# A nanobody against the ferric uptake regulation protein

The target is the ferric uptake regulation protein of Alphaproteobacteria.

Target sequence: MQADVLAVLQRRGAPMSAYEVLDQLRDGNPRLAPPTIYRALAALIESGSVHRLESLKAFVACRGERHRHVPIFSICEECGTVEEAVSRRITNELSRIAGQSGFAPVRHVIEVHGQCARCESKEAPA

Starting nanobody, numbered sequentially rather than by an antibody scheme: EVQLVESGGGVVQPGGSLRLSCAASGFKISGFILYWYRQAAGIERELIASILPFGFAYYVDSVKGRFTISRDNSENTMYLQMNSLRAEDTGLYYCAAEDIFTLSPFEPDYWGQGTLVTVSS

Structure prediction before any mutation:
Amino acid sequence: MQADVLAVLQRRGAPMSAYEVLDQLRDGNPRLAPPTIYRALAALIESGSVHRLESLKAFVACRGERHRHVPIFSICEECGTVEEAVSRRITNELSRIAGQSGFAPVRHVIEVHGQCARCESKEAPA
Amino acid sequence: EVQLVESGGGVVQPGGSLRLSCAASGFKISGFILYWYRQAAGIERELIASILPFGFAYYVDSVKGRFTISRDNSENTMYLQMNSLRAEDTGLYYCAAEDIFTLSPFEPDYWGQGTLVTVSS
């Protein structure tokens, strides 16, 4: 199940909701139910093979890298391409700001919406 | 009171077009993933199209190139433009909404009542 879910996300190359993933897999297994897809996604997120995009409640395959850092996602609103970066400077600054009030962060979600370079270069000139 | 109300269904000849609407009340669609499902007689409901909050769309293979899903957050309404209709497109069309900020582990959070589309020669 996990391998099938990962393959769907890899082939799509853009964010998919759990119900879109389920639909792609039901042709081969009509009895699949949403809890099965969510369990597979949870396992894939735990292993670092899939990222959940919290601003969209949607999922993307990552590039097979294990992350011990907070990822920064840049999401193209035109083509759905998701780019991933890490920045210790941003993570350290967030921790510094939170620490000034005694706040103890539990997790970070850093998602930036915009246009990728390819889609921006396709826009008509001004 | 949360509601999704479909409209625009009807009888159309093969090759014809229809535009379905799904008007939402009681919540703003901007924070939701929106779906169109179809149910033919004797068959379980199947997903046919969906659209993420920023407008990125997904289609099943049987409707790609013929159907277009869209959303208008200012009118709180989703649409399905159906072109080149075929007899196998006949069925009851439901809209559904999934809140991106809550858990929806079994099904989308809200459903409409459905609008009937009949494609007959």
């Amino acid at each position: 199940m996990q391998a099938d879910v990962l393959a769907v996300l890899q082939r799509r190359g853009a964010p998919m909701s759990a119900y879109e993933v389920l639909d792609q897999l039901r042709d081969g297994n009509p009895r699949l139910a949403p809890p099965t897809i969510y369990r597979a996604l949870a396992a894939l997120i735990e292993s670092g093979s899939v990222h959940r995009l919290e601003s969209l409640k949607a999922f993307v395959a990552c590039r097979g890298e294990r992350h011990r850092h907070v990822p920064i996602f840049s999401i193209c609103e035109e083509c759905g391409t998701v780019e991933e970066a890490v920045s210790r400077r941003i993570t350290n600054e967030l921790s510094r700001i939170a620490g000034q009030s005694g706040f103890a962060p539990v997790r970070h979600v850093i998602e930036v919406h915009g246009q990728c370079a390819r889609c921006e270069s396709k826009e008509a000139p001004a | 009171e949360v509601q999704l109300v479909e409209s625009g269904g009807g009888v159309v000849q093969p090759g014809g077009s229809l535009r379905l609407s799904c008007a939402a009340s009681g919540f703003k669609i901007s924070g939701f993933i929106l779906y169109w499902y179809r149910q033919a007689a004797g068959i379980e409901r199947e997903l046919i199209a969906s659209i993420l909050p920023f407008g990125f769309a997904y289609y099943v293979d049987s409707v790609k190139g013929r159907f277009t899903i869209s959303r208008d957050n200012s009118e709180n309404t989703m649409y399905l433009q159906m072109n080149s209709l075929r007899a196998e497109d006949t069925g009851l069309y439901y809209c559904a909404a999934e809140d991106i900020f809550t858990l929806s582990p079994f099904e989308p959070d809200y459903w409409g009542q459905g609008t009937l589309v009949t494609v007959s020669s």

All structures and binding changes described here are computed predictions, not measurements.

## The CDR1 and CDR2 contacts

The first step applies p.Tyr35Val/p.Pro53Leu/p.Phe54Leu/p.Phe56Asn to the binder. Tyr35 hydrogen-bonds to target Ser17 and lies against Tyr19. Pro53 touches target Leu56, Phe54 covers target Leu56, Ile75 and Glu77, and Phe56 meets target Arg12, Ala14, Cys79 and Gly80. Against the starting design, this variant likely loses on binding by a wide margin. No reliable pose emerges, perhaps because three aromatic rings go at once, and the start remains the current lead.

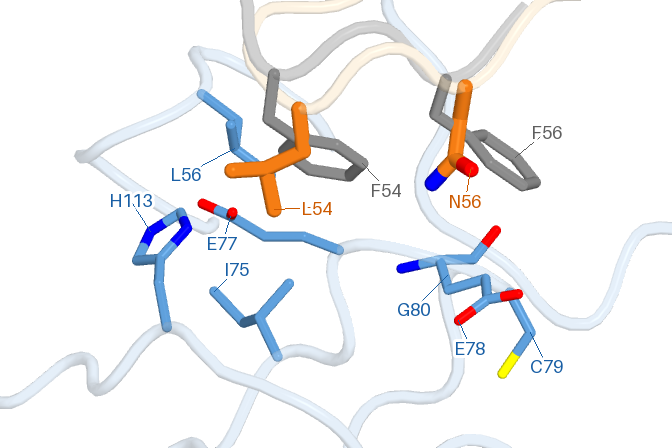
Binder p.Phe54Leu/p.Phe56Asn is overlaid on the earlier pose near target Leu56, Ile75, Glu77 and Gly80, with old side chains gray, new ones orange and target residues blue. These views use one predicted model apiece and draw its polar contacts as dashes; the text follows the consensus of the predictions, so the two can differ.

Next comes p.Tyr35Phe/p.Ser104Glu. Binder Tyr35 contacts target Ser17 and Tyr19, while Ser104 hydrogen-bonds to target Lys57 and, through its backbone, to Tyr19. The variant is predicted to engage the target far less strongly than the current lead does, and is dropped. Its placement is too uncertain for contacts to explain why.

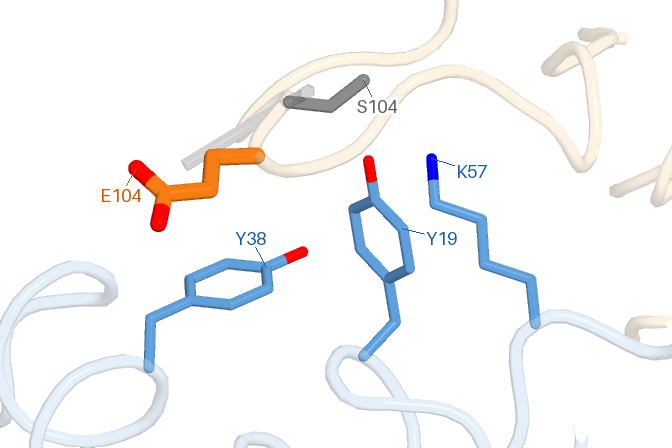
Binder p.Ser104Glu is shown with target Tyr19, Tyr38 and Lys57.

## The middle of CDR3

In p.Pro53Leu/p.Asp99Val/p.Leu103Tyr/p.Phe106Tyr, the outgoing proline touches target Leu56 and the phenylalanine target Pro35. The aspartate's backbone bonds to target Lys57, which the leucine only grazes. The computed result is much weaker binding, and the lead stands. Without a dependable pose, the four effects cannot be separated.

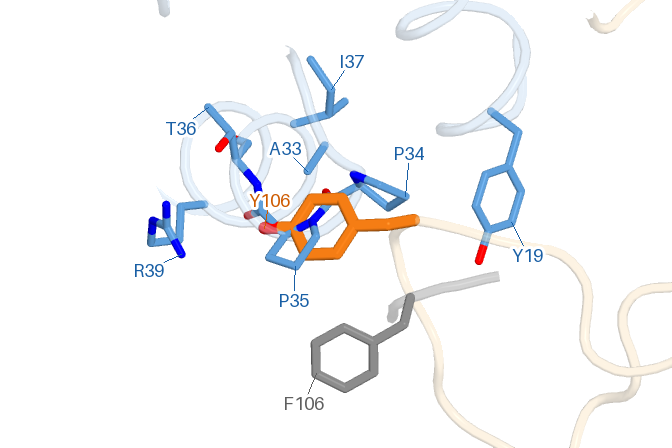
Binder p.Phe106Tyr is overlaid on the earlier pose near target Tyr19, Pro34 and Pro35.

The step p.Thr102Ser/p.Pro105Leu alters a threonine whose backbone bonds to target Lys57 and a proline that just brushes target Tyr19, Pro34, Pro35 and Tyr38. Benchmarked against the current lead, the variant ranks higher for predicted binding, and both replacements carry forward. Ser102 keeps the backbone bond and adds a side-chain bond to target Lys57, while Leu105 settles against target Tyr38. Either new contact could contribute, as could releasing proline's constraint on the loop.

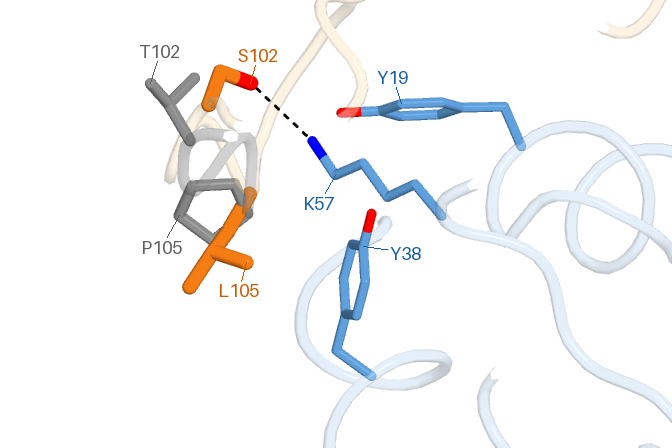
Binder p.Thr102Ser/p.Pro105Leu is shown with target Tyr19, Tyr38 and Lys57.

## Target Tyr19 and the turn around Cys79

The following step is p.Tyr35Phe/p.Phe56Tyr/p.Ser104Glu/p.Pro108Ile. Binder Tyr35 bonds to target Ser17 and, like Pro108, rests on target Tyr19. Phe56 meets target Arg12, Ala14, Cys79 and Gly80, while Ser104 now makes only glancing contact. Introducing the set gives a predicted improvement in binding, and it becomes the current lead.

Phe35 and Ile108 lie against target Tyr19, Tyr56 touches target Gly80, and the Glu104 backbone bonds to target Lys57. Binder Glu98 gains a hydrogen bond to target Tyr19, although binder Leu47 and Ser50 lose packing and Asp61 nears the like-charged target Asp27. The pair p.Tyr35Phe/p.Ser104Glu fares badly in the starting design, so its effect seems to depend on the surrounding replacements, or to be outweighed by them.

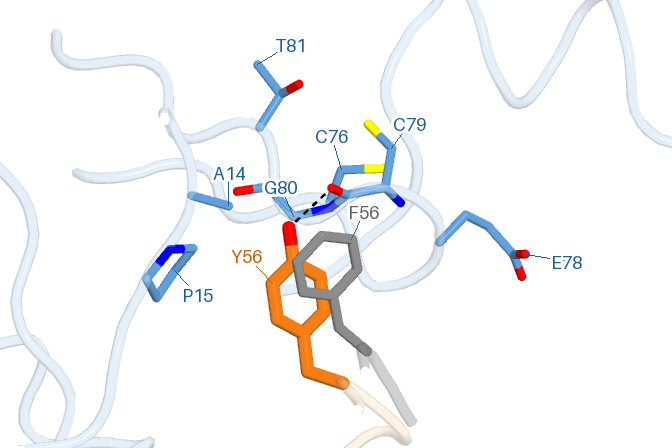
Binder p.Phe56Tyr is shown with target Ala14, Pro15, Cys79 and Gly80.

With p.Gly55Val/p.Glu107Arg, the binder gives up a glycine with no persistent contact and a glutamate whose backbone bonds to target Tyr19. In essence, the pair pushes predicted binding upward, and both join the lead. Val55 reaches target Glu78 and Cys79, and Arg107 preserves the backbone bond. The added packing may help, as may a less negative binder facing several acidic target residues.

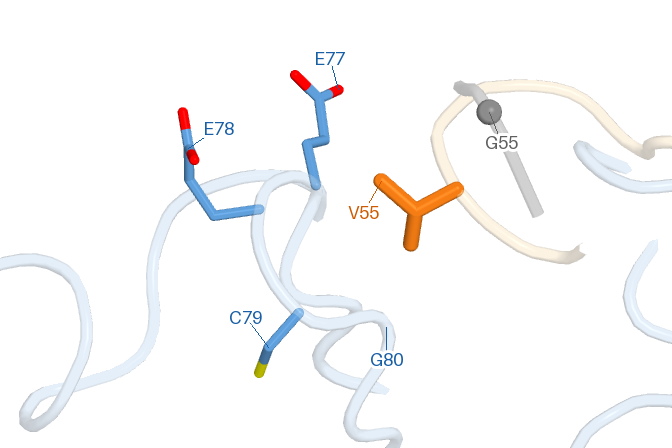
Binder p.Gly55Val is shown with target Glu77, Glu78, Cys79 and Gly80.

## The target's acidic helix and Lys57

The step p.Phe35Leu/p.Tyr58Ile removes two binder rings. Phe35 rests on target Tyr19, while Tyr58 lies along target Glu20, Asp23 and Gln24, hydrogen-bonding to the latter two. Against the current lead, the pair likely loses heavily on binding, and is set aside. Both new residues touch target Tyr19, and Ile58 also meets Glu20. Isoleucine cannot make tyrosine's hydrogen bonds, a plausible cost, and binder Arg107 and Ile108 also lose hold of target Tyr19.

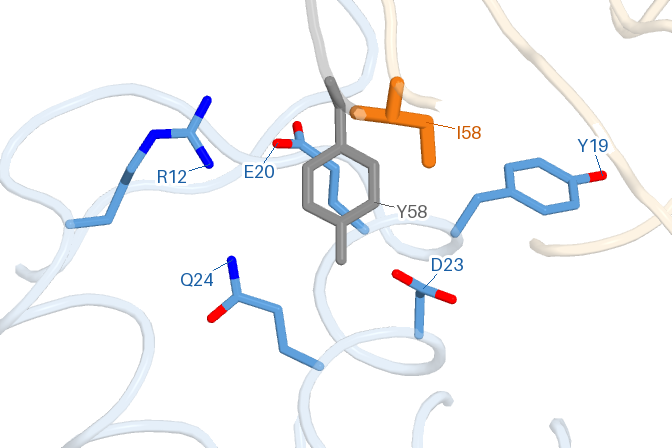
Binder p.Tyr58Ile is shown with target Tyr19, Glu20, Asp23 and Gln24.

In p.Tyr56Phe/p.Glu98Thr, the outgoing tyrosine touches target Pro15, Leu56 and Gly80 and bonds to the Gly80 backbone. The glutamate bonds to target Tyr19 and forms a salt bridge with Lys57. The modelled variant engages the target far less strongly than the current lead, which stays. Phe56 and Thr98 retain the packing but none of these polar links, suggesting that surface contact alone is insufficient here.

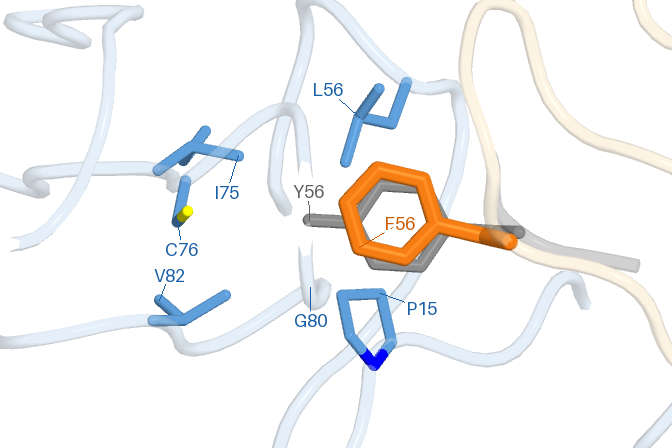
Binder p.Tyr56Phe is shown with target Pro15, Leu56, Ile75 and Gly80.

Next, p.Glu98Arg/p.Arg107Gln changes the same salt-bridging glutamate and the arginine whose backbone bonds to target Tyr19. Much weaker binding is computed, and neither is kept. No trustworthy pose results, possibly because Arg98 would put positive charge beside target Lys57.

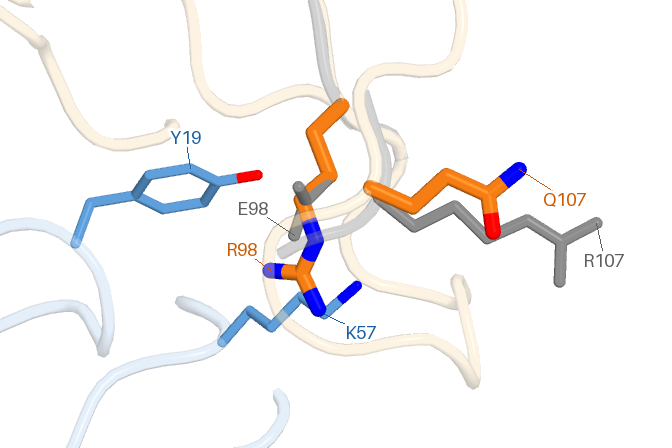
Binder p.Glu98Arg/p.Arg107Gln is overlaid on the earlier pose beside target Tyr19 and Lys57.

## The binder's aromatic contacts

The step p.Phe106Leu/p.Arg107Leu again alters that arginine, together with a ring now nestled among target Ala18, Tyr19, Leu22, Pro34 and Ile37. Benchmarked against the current lead, the variant ranks far lower for predicted binding and is discarded. Both leucines bond to target Tyr19 through their backbones, but Leu106 falls short of target Leu22 and Ile37, and binder Glu98 loses its bond to Tyr19. Incomplete filling of this hydrophobic patch is one likely cause.

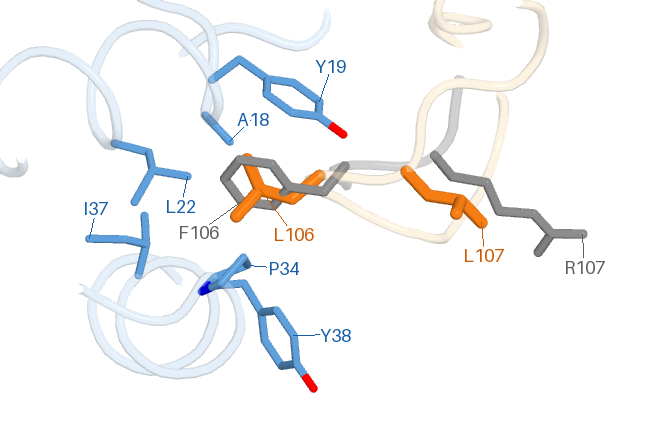
Binder p.Phe106Leu/p.Arg107Leu is shown with target Ala18, Tyr19, Leu22, Pro34 and Ile37.

With p.Tyr58Ser/p.Glu98Tyr, the binder exchanges its partner for target Asp23 and Gln24 and its partner for target Tyr19 and Lys57. Introducing the pair brings a steep predicted decline in binding, leaving the lead unchanged. The variant cannot be placed with confidence. Serine is probably too short to stand in for Tyr58, and Tyr98 offers no charge for a salt bridge.

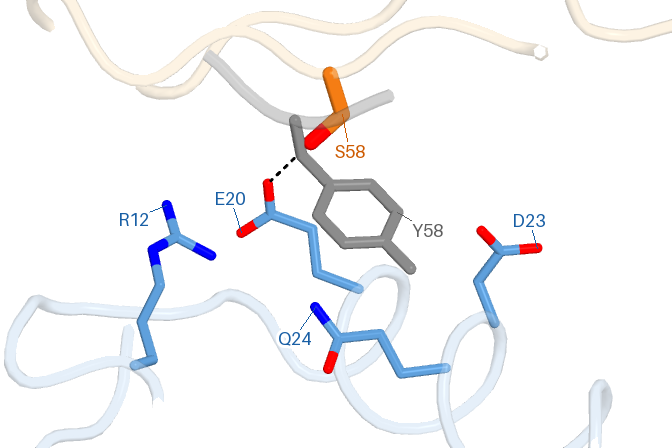
Binder p.Tyr58Ser is shown with target Arg12, Glu20, Asp23 and Gln24.

In p.Phe54Leu/p.Ile108Leu, the phenylalanine starts against target Leu56, Glu77 and His113, and the isoleucine against target Tyr19. In essence, the pair pushes predicted binding sharply downward and is not retained. Leu108 still meets target Tyr19, but Leu54 misses target His113, and binder Glu98 loses its salt bridge. Modest changes of shape may thus unsettle contacts elsewhere.

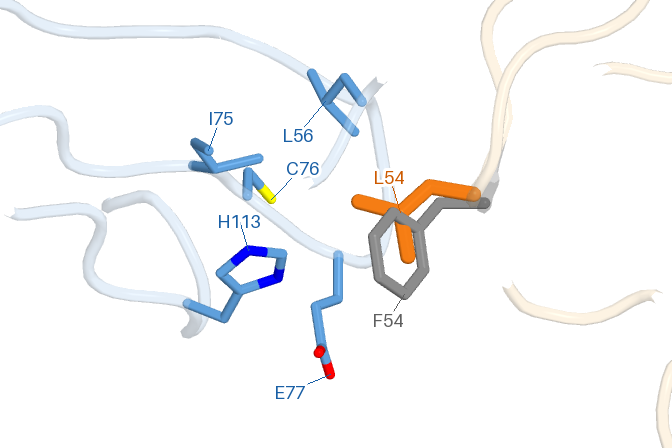
Binder p.Phe54Leu is shown with target Leu56, Glu77 and His113.

The step p.Pro53Trp/p.Val55Lys/p.Phe106Asp/p.Arg107Phe alters, respectively, contacts with target Leu56, with Glu78 and Cys79, with the patch around Leu22, and with Tyr19. Against the current lead, it likely loses badly on binding and is dropped. No credible pose appears. Aspartate on a hydrophobic patch is one suspect among several.

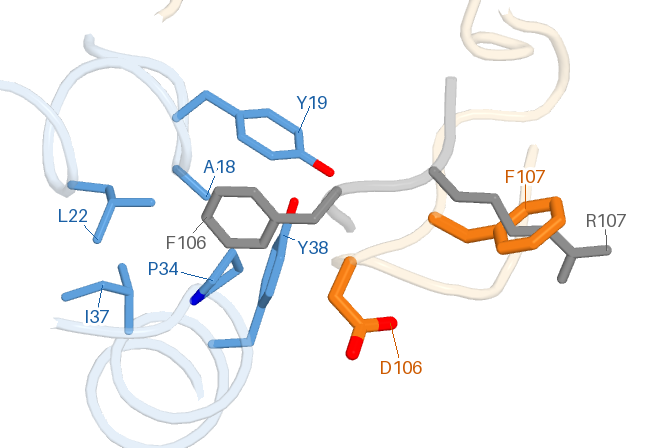
Binder p.Phe106Asp/p.Arg107Phe is shown with target Tyr19, Leu22, Pro34 and Ile37.

Next, p.Tyr58Gln/p.Phe106Tyr changes the rings facing target Asp23 and Gln24 and the target's Leu22 patch. The variant is expected to engage the target far less strongly than the current lead, which is kept. Its pose is unresolved, but glutamine lacks a broad packing face, and the added hydroxyl at 106 may be costly to bury.

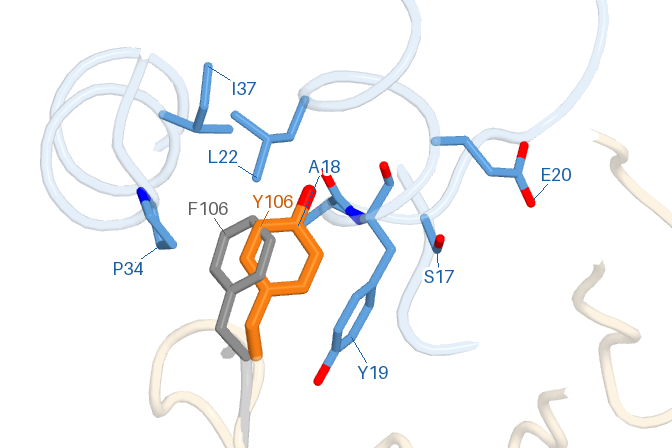
Binder p.Phe106Tyr is overlaid on the earlier pose among target Ala18, Tyr19, Leu22 and Ile37.

## Around target Leu56

In p.Phe54His/p.Ile100Ser, both outgoing residues touch target Leu56. The phenylalanine also meets target Glu77 and His113, and the isoleucine target Ser55 and Lys57. The computed outcome is much weaker binding, so the lead holds. His54 hydrogen-bonds to target His113 and Ser100 to the backbone of target Ser55, yet binder residues 54 and 56 both leave target Leu56. The new polar bonds apparently fail to repay the lost hydrophobic cover.

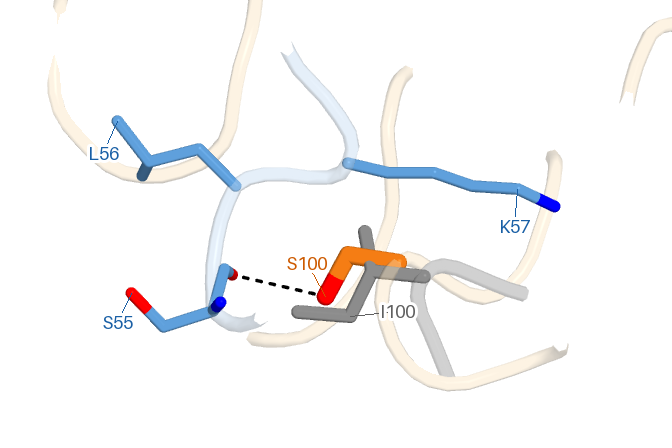
Binder p.Ile100Ser is shown with target Ser55, Leu56 and Lys57.

The step p.Phe54Val/p.Tyr58Arg replaces that same phenylalanine and the tyrosine along target Glu20, Asp23 and Gln24. Introducing the pair yields a large predicted decline in binding, and it is rejected. No pose is well supported. Arginine might seem suited to an acidic helix, but any attraction appears not to offset losing both rings.

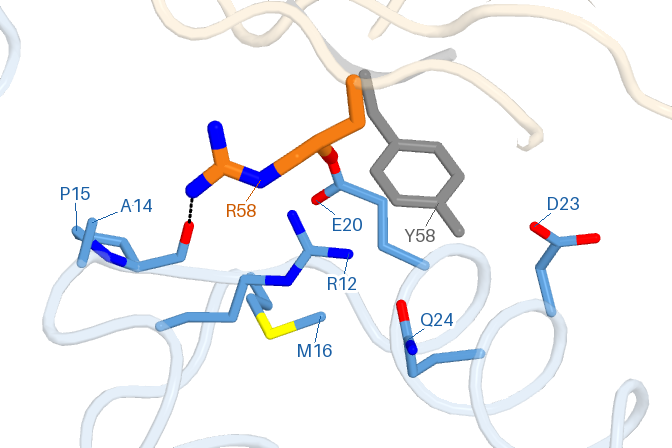
Binder p.Tyr58Arg is shown with target Arg12, Glu20, Asp23 and Gln24.

With p.Leu52Phe/p.Phe54Met, the ring beside target His113 changes along with a leucine that skims target Pro15, Ser17, Glu20, Leu56 and Ala58. In essence, the pair pushes predicted binding far downward and is not adopted. Phe52 gains packing on target Pro15, Met16, Ser17, Leu56 and Ala58, but Met54 misses target His113, and binder Ile33, Pro53 and Val55 lose contacts. Extra bulk at 52 may displace the surrounding interface.

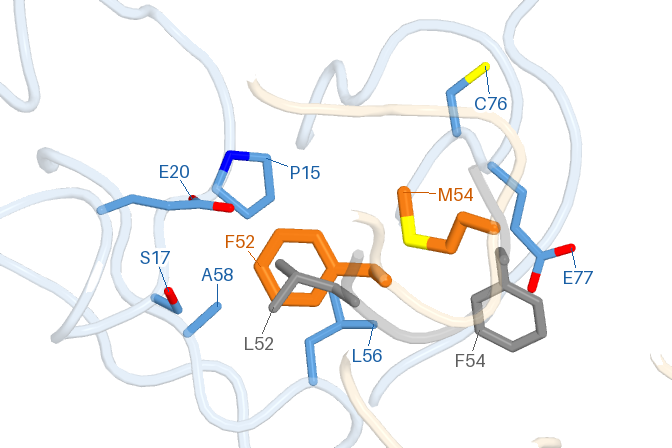
Binder p.Leu52Phe/p.Phe54Met is shown with target Pro15, Ser17, Leu56, Ala58 and Glu77.

## The whole interface

The best design carries p.Tyr35Phe/p.Gly55Val/p.Phe56Tyr/p.Thr102Ser/p.Ser104Glu/p.Pro105Leu/p.Glu107Arg/p.Pro108Ile. It is predicted to bind far better than the start, with a confidently modelled interface.

Final sequence: EVQLVESGGGVVQPGGSLRLSCAASGFKISGFILFWYRQAAGIERELIASILPFVYAYYVDSVKGRFTISRDNSENTMYLQMNSLRAEDTGLYYCAAEDIFSLELFRIDYWGQGTLVTVSS

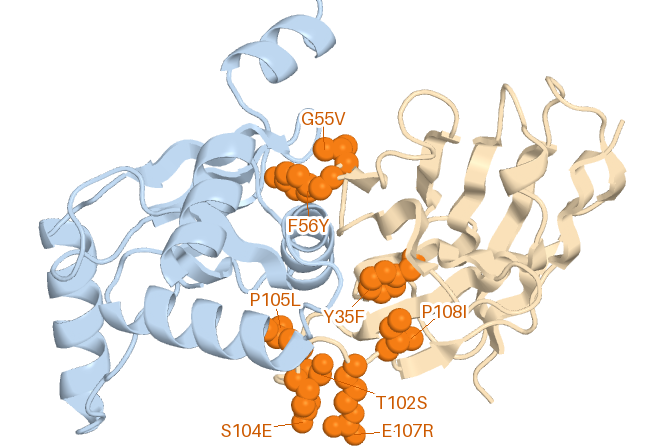
The final complex shows the target in pale blue and the binder in pale orange, with side chains that differ from the start as orange spheres.

The predictions favor a binder that surrounds target Tyr19, Leu56 and Lys57. Because every step combines replacements, the preferences at individual positions remain inferences.

In CDR3, they favor acidic Glu98 between target Tyr19 and Lys57, small polar Ser102 and backbone bonds toward that lysine, and hydrophobic Ile100 on target Leu56. Nonpolar Leu105 suits target Tyr38, Phe106 fills the target's Leu22 patch, and Ile108 joins Phe35 of CDR1 on target Tyr19. In CDR2, they favor Phe54 between target Leu56 and His113, compact Val55 beside target Cys79, and tyrosines at 56 and 58 that both pack and hydrogen-bond.

They disfavor removing the negative charge at binder position 98, giving up the rings at 54, 58 or 106, and making positions 54, 100 or 106 more polar, even where new hydrogen bonds form.